# Designing a minibinder against a phage N-deoxyribosyltransferase

A tryptophan, with its broad double ring, stands out in the largely helical site considered here, amid greasy and charged neighbours. It belongs to an N-deoxyribosyltransferase from an unclassified Caudoviricetes phage, and the sequence shown may be just one domain of that protein.

Target: MKIYISGKIAGDPDYKGKFARAAAQLERLGATVINPATAPEGLAKLDYMRICFAEMEAVDYVVFLPDWAESAGAKLERAWCDYVGVPTADWDAFRVDMLLRKSHGCTFRELLALEHPNAVDETCIGGCFGCPNTYGYEPKNKPCPHEHVHQREVKEVLCAACWDRIVPGSEALHNE

Starting binder: QEESFIEVLMEDFSPDFIIAILYMIYSRLRNRAKRSKNSSRADRILRRFLKDLESVVEYLARQ

In silico complex, binder last:
């Protein structure tokens, strides 16, 4: 799961600490985090925006710190995500949702919907892009039991059933 | 409190910055539509953007 953090930078004397603590918490949830507070100083404002827009297109979520509405840049980033369909979440709600969903048994499809919402796509065979091993949910050295199936209608049913399997030990993630 | 992207852009940023962002956005949306094989969503977003440009052009003309 890839996450970009958005929030107030200008006018916050501890913005680097704030973003670093948020990044660390998301990394403990298993996310790869893009932290904009680590960007080099001295770039033009437009160059920061070019970089940030490219980064936001590459992530599964943009997570907004509680102070985001105090920042013109963060407000623009949120409005942009809504305009183009990049998934967004509020900081507190996101952490609660991740903990709750990981504490109950879930299917691979439900885990994918949580961690990579744009990868749930009904135009894909099985209703999801790729396979569970594409996202590290299963080892890549496990051969696909459906690799010899070439009929689209049959493969759709088998791949959908593959995604609808219960994630092994999904309740164990809660106990760590 | 969801302001539209165009509303945020017009209210919070200077005319020169708005123009620069519009060029960047158009380039990104066009390239996304080209990369996305037969994606109606990417085409819909690009069409919405082109329609919204009329409001931004009118705003900039008054500056």
């Amino acid at each position: 799961m890839k996450i970009y953090i958005s929030g107030k930078i200008a006018g916050d004397p501890d913005y680097k600490g704030k973003f670093a603590r948020a990044a660390a918490q998301l990394e403990r949830l298993g996310a790869t985090v893009i932290n904009p507070a680590t960007a080099p100083e001295g770039l033009a404002k437009l160059d920061y925006m070019r970089i940030c827009f490219a980064e936001m297109e590459a992530v599964d979520y943009v997570v907004f710190l509680p102070d985001w509405a105090e920042s013109a840049g963060a407000k623009l980033e949120r409005a942009w995500c809504d305009y183009v369909g990049v998934p967004t979440a509020d900081w507190d709600a996101f952490r609660v949702d991740m903990l709750l969903r990981k504490s109950h048994g879930c299917t691979f499809r439900e885990l994918l919907a949580l961690e990579h919402p744009n990868a749930v796509d009904e135009t894909c065979i099985g209703g999801c892009f790729g396979c569970p091993n594409t996202y590290g949910y299963e080892p890549k050295n496990k051969p696909c039991p459906h690799e010899h199936v070439h009929q689209r209608e049959v493969k759709e049913v088998l791949c959908a059933a593959c995604w609808d399997r219960i994630v092994p030990g999904s309740e164990a993630l809660h106990n760590e | 409190q969801e302001e539209s992207f165009i509303e945020v852009l017009m209210e919070d940023f200077s005319p020169d910055f708005i123009i620069a962002i519009l060029y960047m956005i158009y380039s990104r949306l066009r390239n996304r539509a080209k990369r996305s094989k037969n994606s109606s969503r990417a085409d819909r977003i690009l069409r919405r953007f082109l329609k919204d440009l009329e409001s931004v052009v009118e705003y900039l003309a008054r500056q």

Every structure and outcome here is computed, and none is measured. The starting binder has 63 residues and no reliably predicted position on the target. Each step mutates the current lead, the best binder so far, and compares the result with it.

## Step 1: F5Q and F17Y

Problem: Are F5Q in helix 1 and F17Y in helix 2 predicted to improve recognition of the target?

Solution: No, predicted recognition worsens. Both mutations make a greasy side chain more polar, but neither design docks convincingly, so no contacts explain the loss. The starting binder remains the lead.

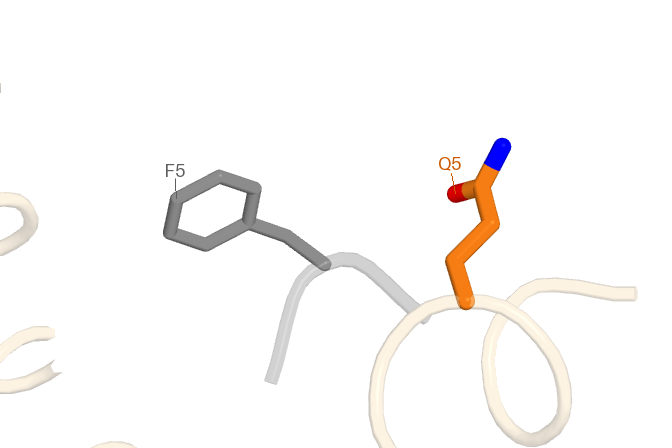
F5Q, with the old binder laid onto the new pose and no target residue near enough to draw; close-ups show old side chains in gray, new ones in orange and target residues in blue. In every panel, a dashed line is a polar contact in that particular model; a bond that most other predictions lack is treated as absent in the text.

## Step 2: R48K

Problem: With R48K in helix 3, would the modelled complex be more or less stable?

Solution: About equally stable. Lysine preserves the positive charge, and the binder's placement stays uncertain. The mutation is not kept.

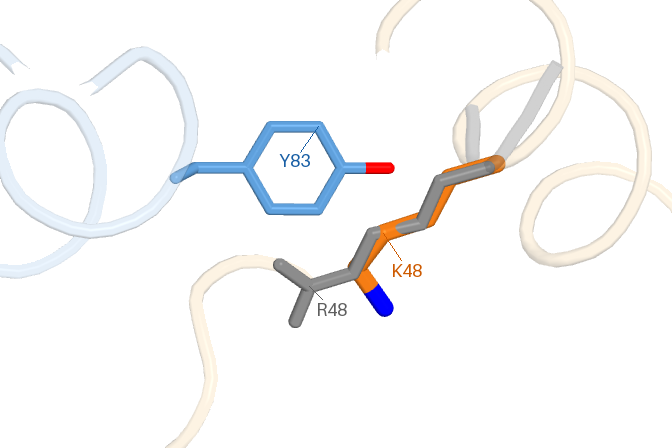
R48K, shown with the target's Y83.

## Step 3: F5L and V8I

Problem: Are F5L and V8I, both in helix 1, a predicted gain or loss for binding?

Solution: Seemingly neither. Both positions change shape while staying hydrophobic, and there is still no dependable pose to interpret. The lead is unchanged.

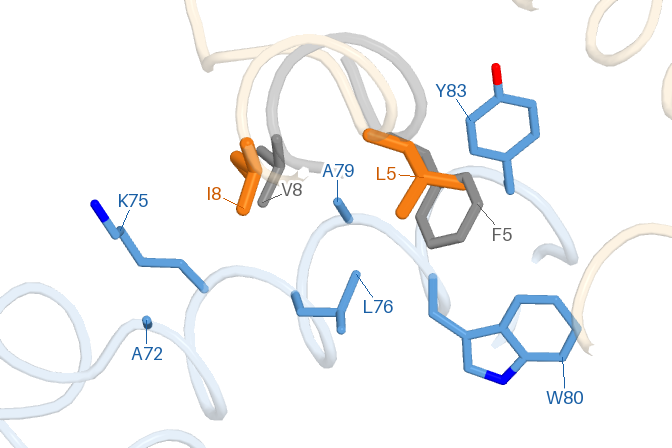
F5L and V8I, shown with the target's A72, K75, L76, A79, W80 and Y83.

## Step 4: F49D

Problem: Does F49D in helix 3 improve predicted recognition?

Solution: No, it worsens. A small acid replaces a large aromatic ring, which may remove useful hydrophobic bulk, though no trustworthy contacts exist to confirm this. The mutation is dropped.

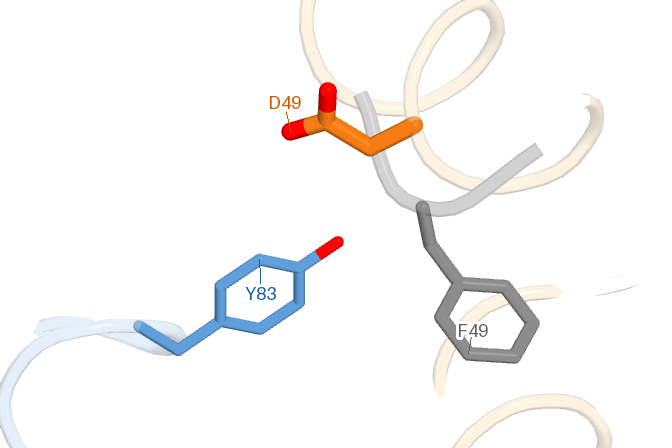
F49D, shown with the target's Y83.

## Step 5: F49I

Problem: Would F49I make the modelled complex more or less stable?

Solution: Less stable. The pose remains unresolved, but isoleucine's result suggests that hydrophobicity alone cannot replace this ring. The starting binder stays in the lead.

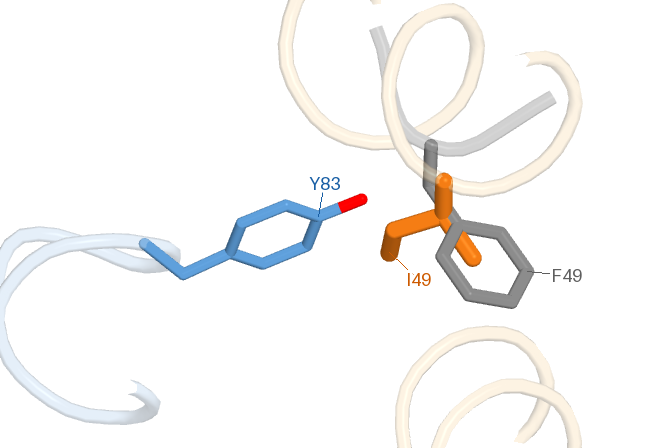
F49I, shown with the target's Y83.

## Step 6: F5L and D12N

Problem: Do F5L and D12N together in helix 1 bring a predicted gain or loss?

Solution: Seemingly a large gain. A well-defined pose emerges where there was none. The binder's L5 rests against the target's A79 and Y83, a nonpolar patch suited to leucine. Its N12, a neutral amide in place of an acid, lies against the target's A72 and hydrogen-bonds to K75.

F5L brought no gain alongside V8I in step 3, which hints that N12 matters, but neither mutation is tested alone. Both enter the new lead.

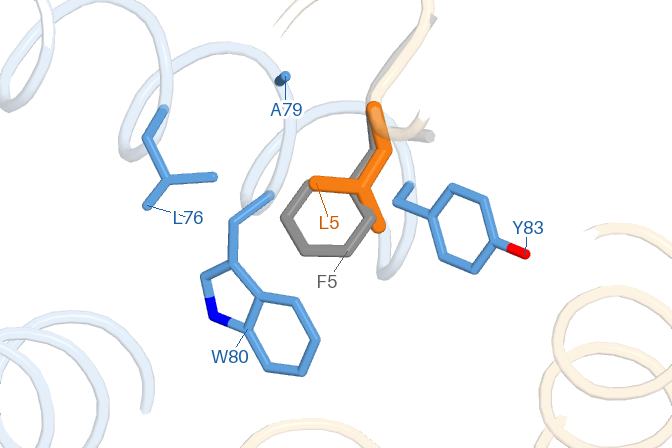
F5L, shown with the target's L76, A79, W80 and Y83.

## Step 7: F49L

Problem: Is F49L expected to improve recognition in this new lead?

Solution: No, predicted recognition worsens. Like phenylalanine, leucine touches the target's Y83 and keeps a backbone hydrogen bond to it. Elsewhere, the binder's I21 trades the target's L76 for L46, its I25 reaches the target's F53, and its E3 forms a salt bridge with the target's K75.

These contacts do not clearly explain the loss. The ring may support the interface or the binder's own fold better than leucine does. F49 stays.

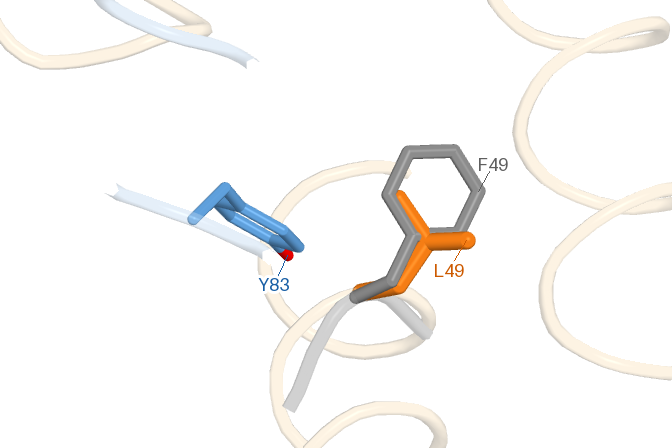
F49L, shown with the target's Y83.

## Step 8: F13G

Problem: With F13G in the loop after helix 1, would the modelled complex be more or less stable?

Solution: Much less stable. The binder's F13 covers the target's A72 and L76, and with glycine the defined pose disappears. Removing the ring probably strips away a hydrophobic anchor while also loosening the loop. The lead keeps F13.

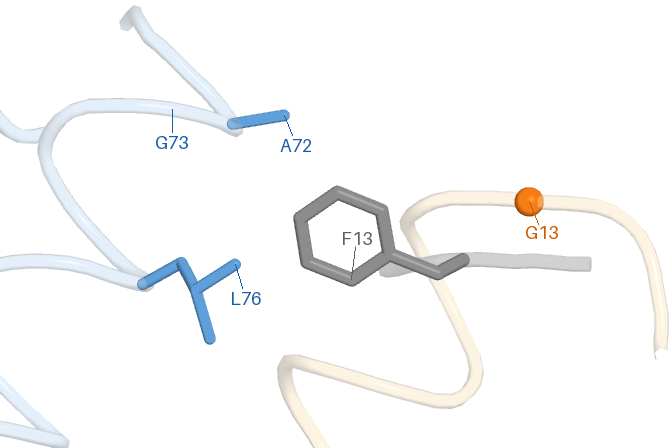
F13G, shown with the target's A72, G73 and L76.

## Step 9: L29F

Problem: Is L29F in helix 2 a gain or a loss for predicted binding?

Solution: Seemingly a loss. Leucine touches the target's W80, while phenylalanine also reaches Y83 and V84. However, the binder's I21, M24 and R28 lose their hold on the target's L76, M49 and A54, respectively, and its E2 comes close to the target's similarly charged D82.

The larger ring may shift the binder at a cost that new contacts, including binder F13 with target K45, cannot repay. L29 stays.

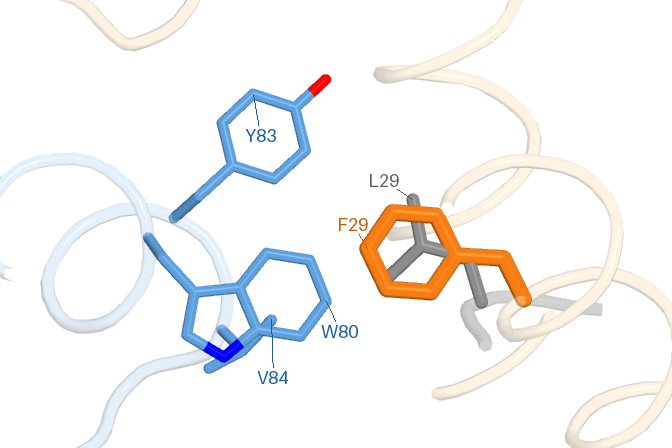
L29F, shown with the target's W80, Y83 and V84.

## Step 10: E2N

Problem: Does E2N, in the loop at the binder's N-terminus, improve predicted recognition?

Solution: Yes, it improves. Glutamate makes no lasting contact, and asparagine only grazes the target's R78 and D82. Removing a negative charge near D82 may ease repulsion, though such light contact leaves the reason uncertain. E2N joins F5L and D12N in the lead.

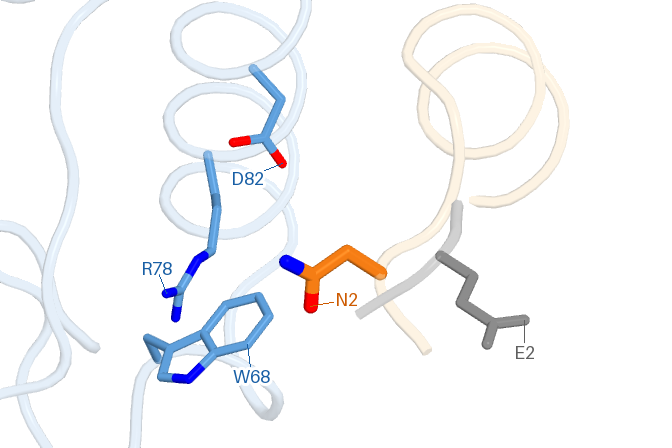
E2N, shown with the target's W68, R78 and D82.

## Step 11: D52F

Problem: Would D52F in helix 3 leave the modelled complex more or less stable?

Solution: Less stable. The binder's D52 hydrogen-bonds to the target's Y83, whereas phenylalanine cannot accept that bond and merely brushes the tyrosine. The binder's R48 also loses contact with Y83. This position appears to need a polar partner for the tyrosine hydroxyl, and D52 stays.

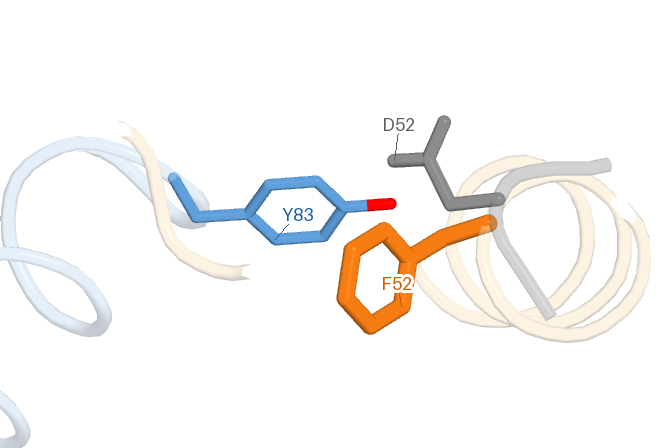
D52F, shown with the target's Y83.

## Step 12: F13A and R48K

Problem: Are F13A and R48K together a predicted gain or loss?

Solution: Seemingly a large loss. In the lead, F13 covers the target's A72 and L76, and R48 lies along the target's Y83. The variant has no settled placement.

The resemblance to step 8 points toward the missing ring, but R48K may contribute, since its neutral result in step 2 came before there was a defined interface. Neither is kept.

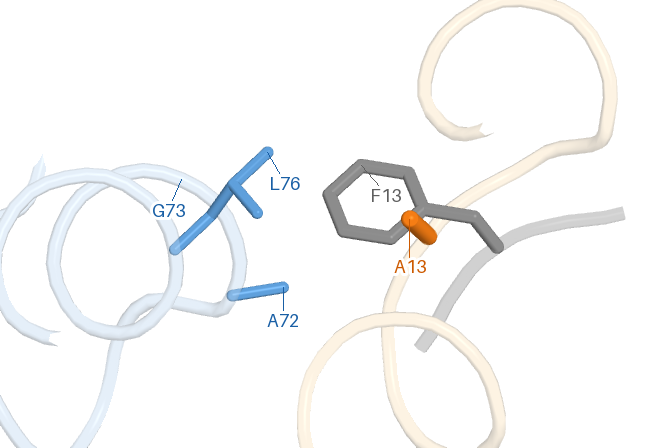
F13A, shown with the target's A72, G73 and L76.

## Step 13: F13Y and F49M

Problem: Are F13Y and F49M predicted to improve recognition?

Solution: No, predicted recognition worsens sharply. The binder's Y13 keeps the target's L76 but loses A72, while its M49 retains both the packing and the backbone hydrogen bond with the target's Y83.

The binder's N12 loses its hydrogen bond to the target's K75, and its V8 and I21 part from the target's A79 and L76, respectively. Binder M24 gains target L46. The helix 1 side seems disturbed, though this step cannot divide the blame. Both mutations are dropped.

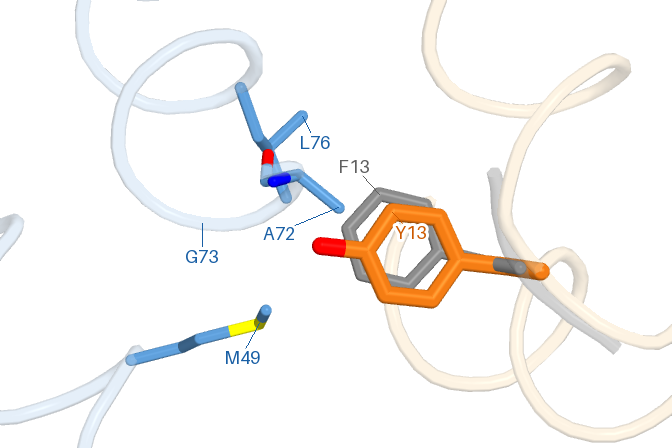
F13Y, shown with the target's M49, A72, G73 and L76.

## Step 14: F49M

Problem: With F49M alone, would the modelled complex be more or less stable?

Solution: Less stable. Methionine again preserves the contacts with the target's Y83. The binder's R28, however, loses the target's W80 and a hydrogen bond to the target's R50 backbone. Gains elsewhere, including a salt bridge from binder R32 to target E57, apparently do not compensate.

The loss is smaller than in step 13, suggesting that F13Y adds harm there. The lead is unchanged.

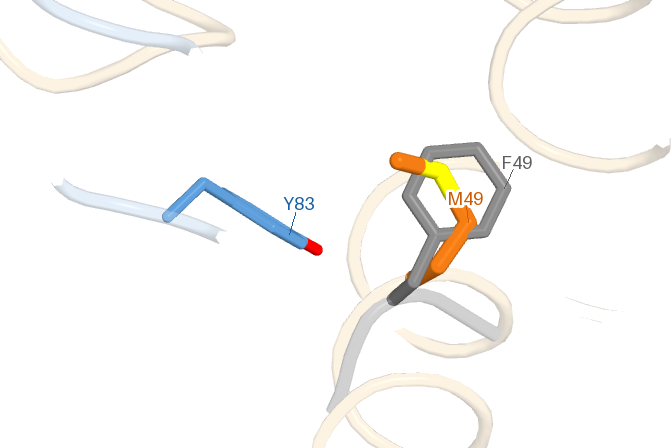
F49M, shown with the target's Y83.

## Step 15: L5I and F13Y

Problem: Is the pairing of L5I and F13Y a gain or a loss for predicted binding?

Solution: Seemingly a loss. Both side chains touch more of the target: I5 adds L76 and W80 to A79 and Y83, and Y13 adds M49 to A72 and L76. Yet the binder's A20 leaves the target's L46, its V8 leaves the target's A79, and its N12 no longer hydrogen-bonds to the target's K75.

Those V8 and N12 losses recur in both Y13 variants, so the added hydroxyl may displace helix 1, although neither mutation is isolated. Neither is carried forward.

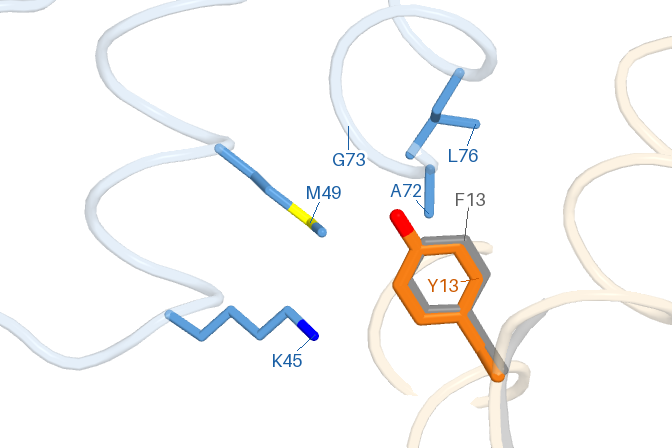
F13Y, with the old binder laid onto the new pose, shown with the target's K45, M49, A72, G73 and L76.

## Step 16: L9P

Problem: Does L9P in helix 1 improve predicted recognition?

Solution: No, it becomes far worse. Leucine sits against the target's L76, and with proline the binder has no reliable pose. Proline lacks the backbone NH that a helix needs, so it probably distorts helix 1 as well as removing a hydrophobic contact. L9 stays.

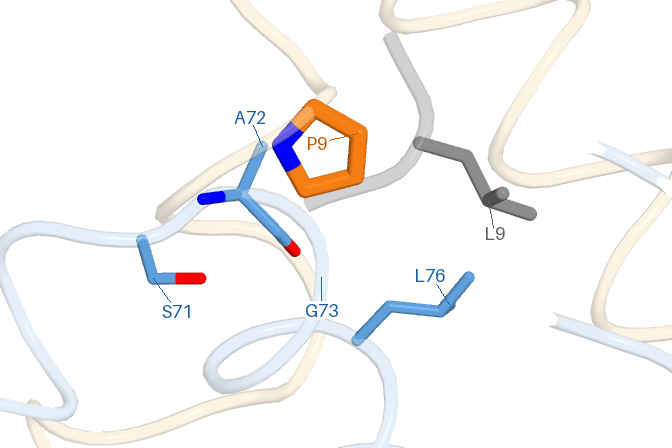
L9P, with the variant laid onto the earlier design's pose, shown with the target's S71, A72, G73 and L76.

## Step 17: S4T

Problem: Would S4T, just before helix 1, make the modelled complex more or less stable?

Solution: Much more stable. Serine and threonine both only skim the target's A79, so the contacts do not explain the gain. Threonine keeps the hydroxyl and adds a methyl group, which might steady the start of the helix. This variant becomes the lead.

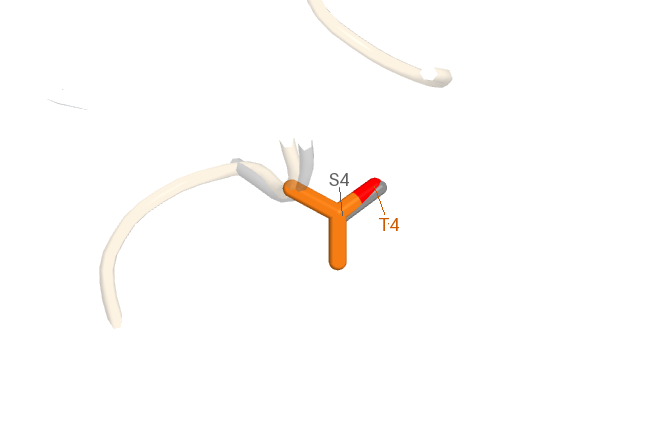
S4T, with no target residue near enough to draw.

## The final design

The best design carries E2N, S4T, F5L and D12N. It has a confidently modelled interface and is predicted to bind far better than the starting binder.

Final binder: QNETLIEVLMENFSPDFIIAILYMIYSRLRNRAKRSKNSSRADRILRRFLKDLESVVEYLARQ

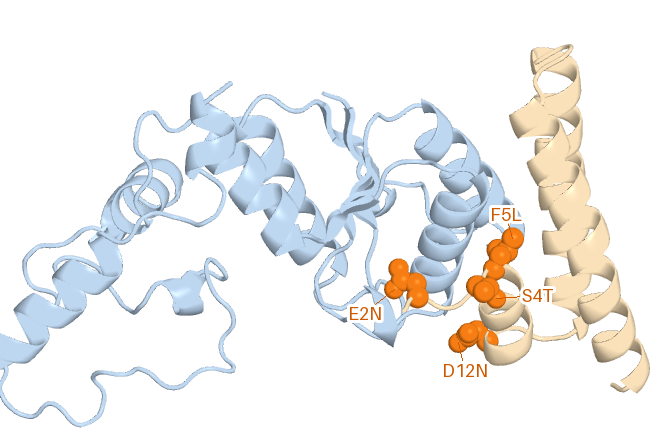
The whole final complex, with the target in pale blue, the binder in pale orange and side chains that differ from the start as orange spheres.

## What this target wants

The predictions favor a hydrophobic core with polar contacts at its edges. The binder's L5, V8, L9 and F13 cover the target's A72, L76, A79 and Y83, with leucine favored at 5 and 9 and phenylalanine at 13. Beside them, the binder's E3 and N12 offer an acid and an amide to the target's K75. Neutral asparagine is favored at binder position 2, and threonine at 4.

In helix 2, the binder's nonpolar F17, A20, I21 and M24 meet the target's stretch from K45 to F53, while its I25 and L29 rest on the target's W80. The binder's R28 also lies against that tryptophan and forms a salt bridge with the target's E57. Much of this face is supported by the model alone, without individual mutations to test it.

In helix 3, the binder's I45, R48, F49 and D52 surround the target's Y83, and its R41 hydrogen-bonds to the backbone of the target's V84. Phenylalanine outperforms every replacement tried at 49, and a hydrogen-bond acceptor suits 52.

The predictions disfavor proline within helix 1, small side chains and probably tyrosine at 13, and phenylalanine at 29 or 52. They also warn against judging a side chain by how much target it touches, since a wider reach can come with lost contacts elsewhere.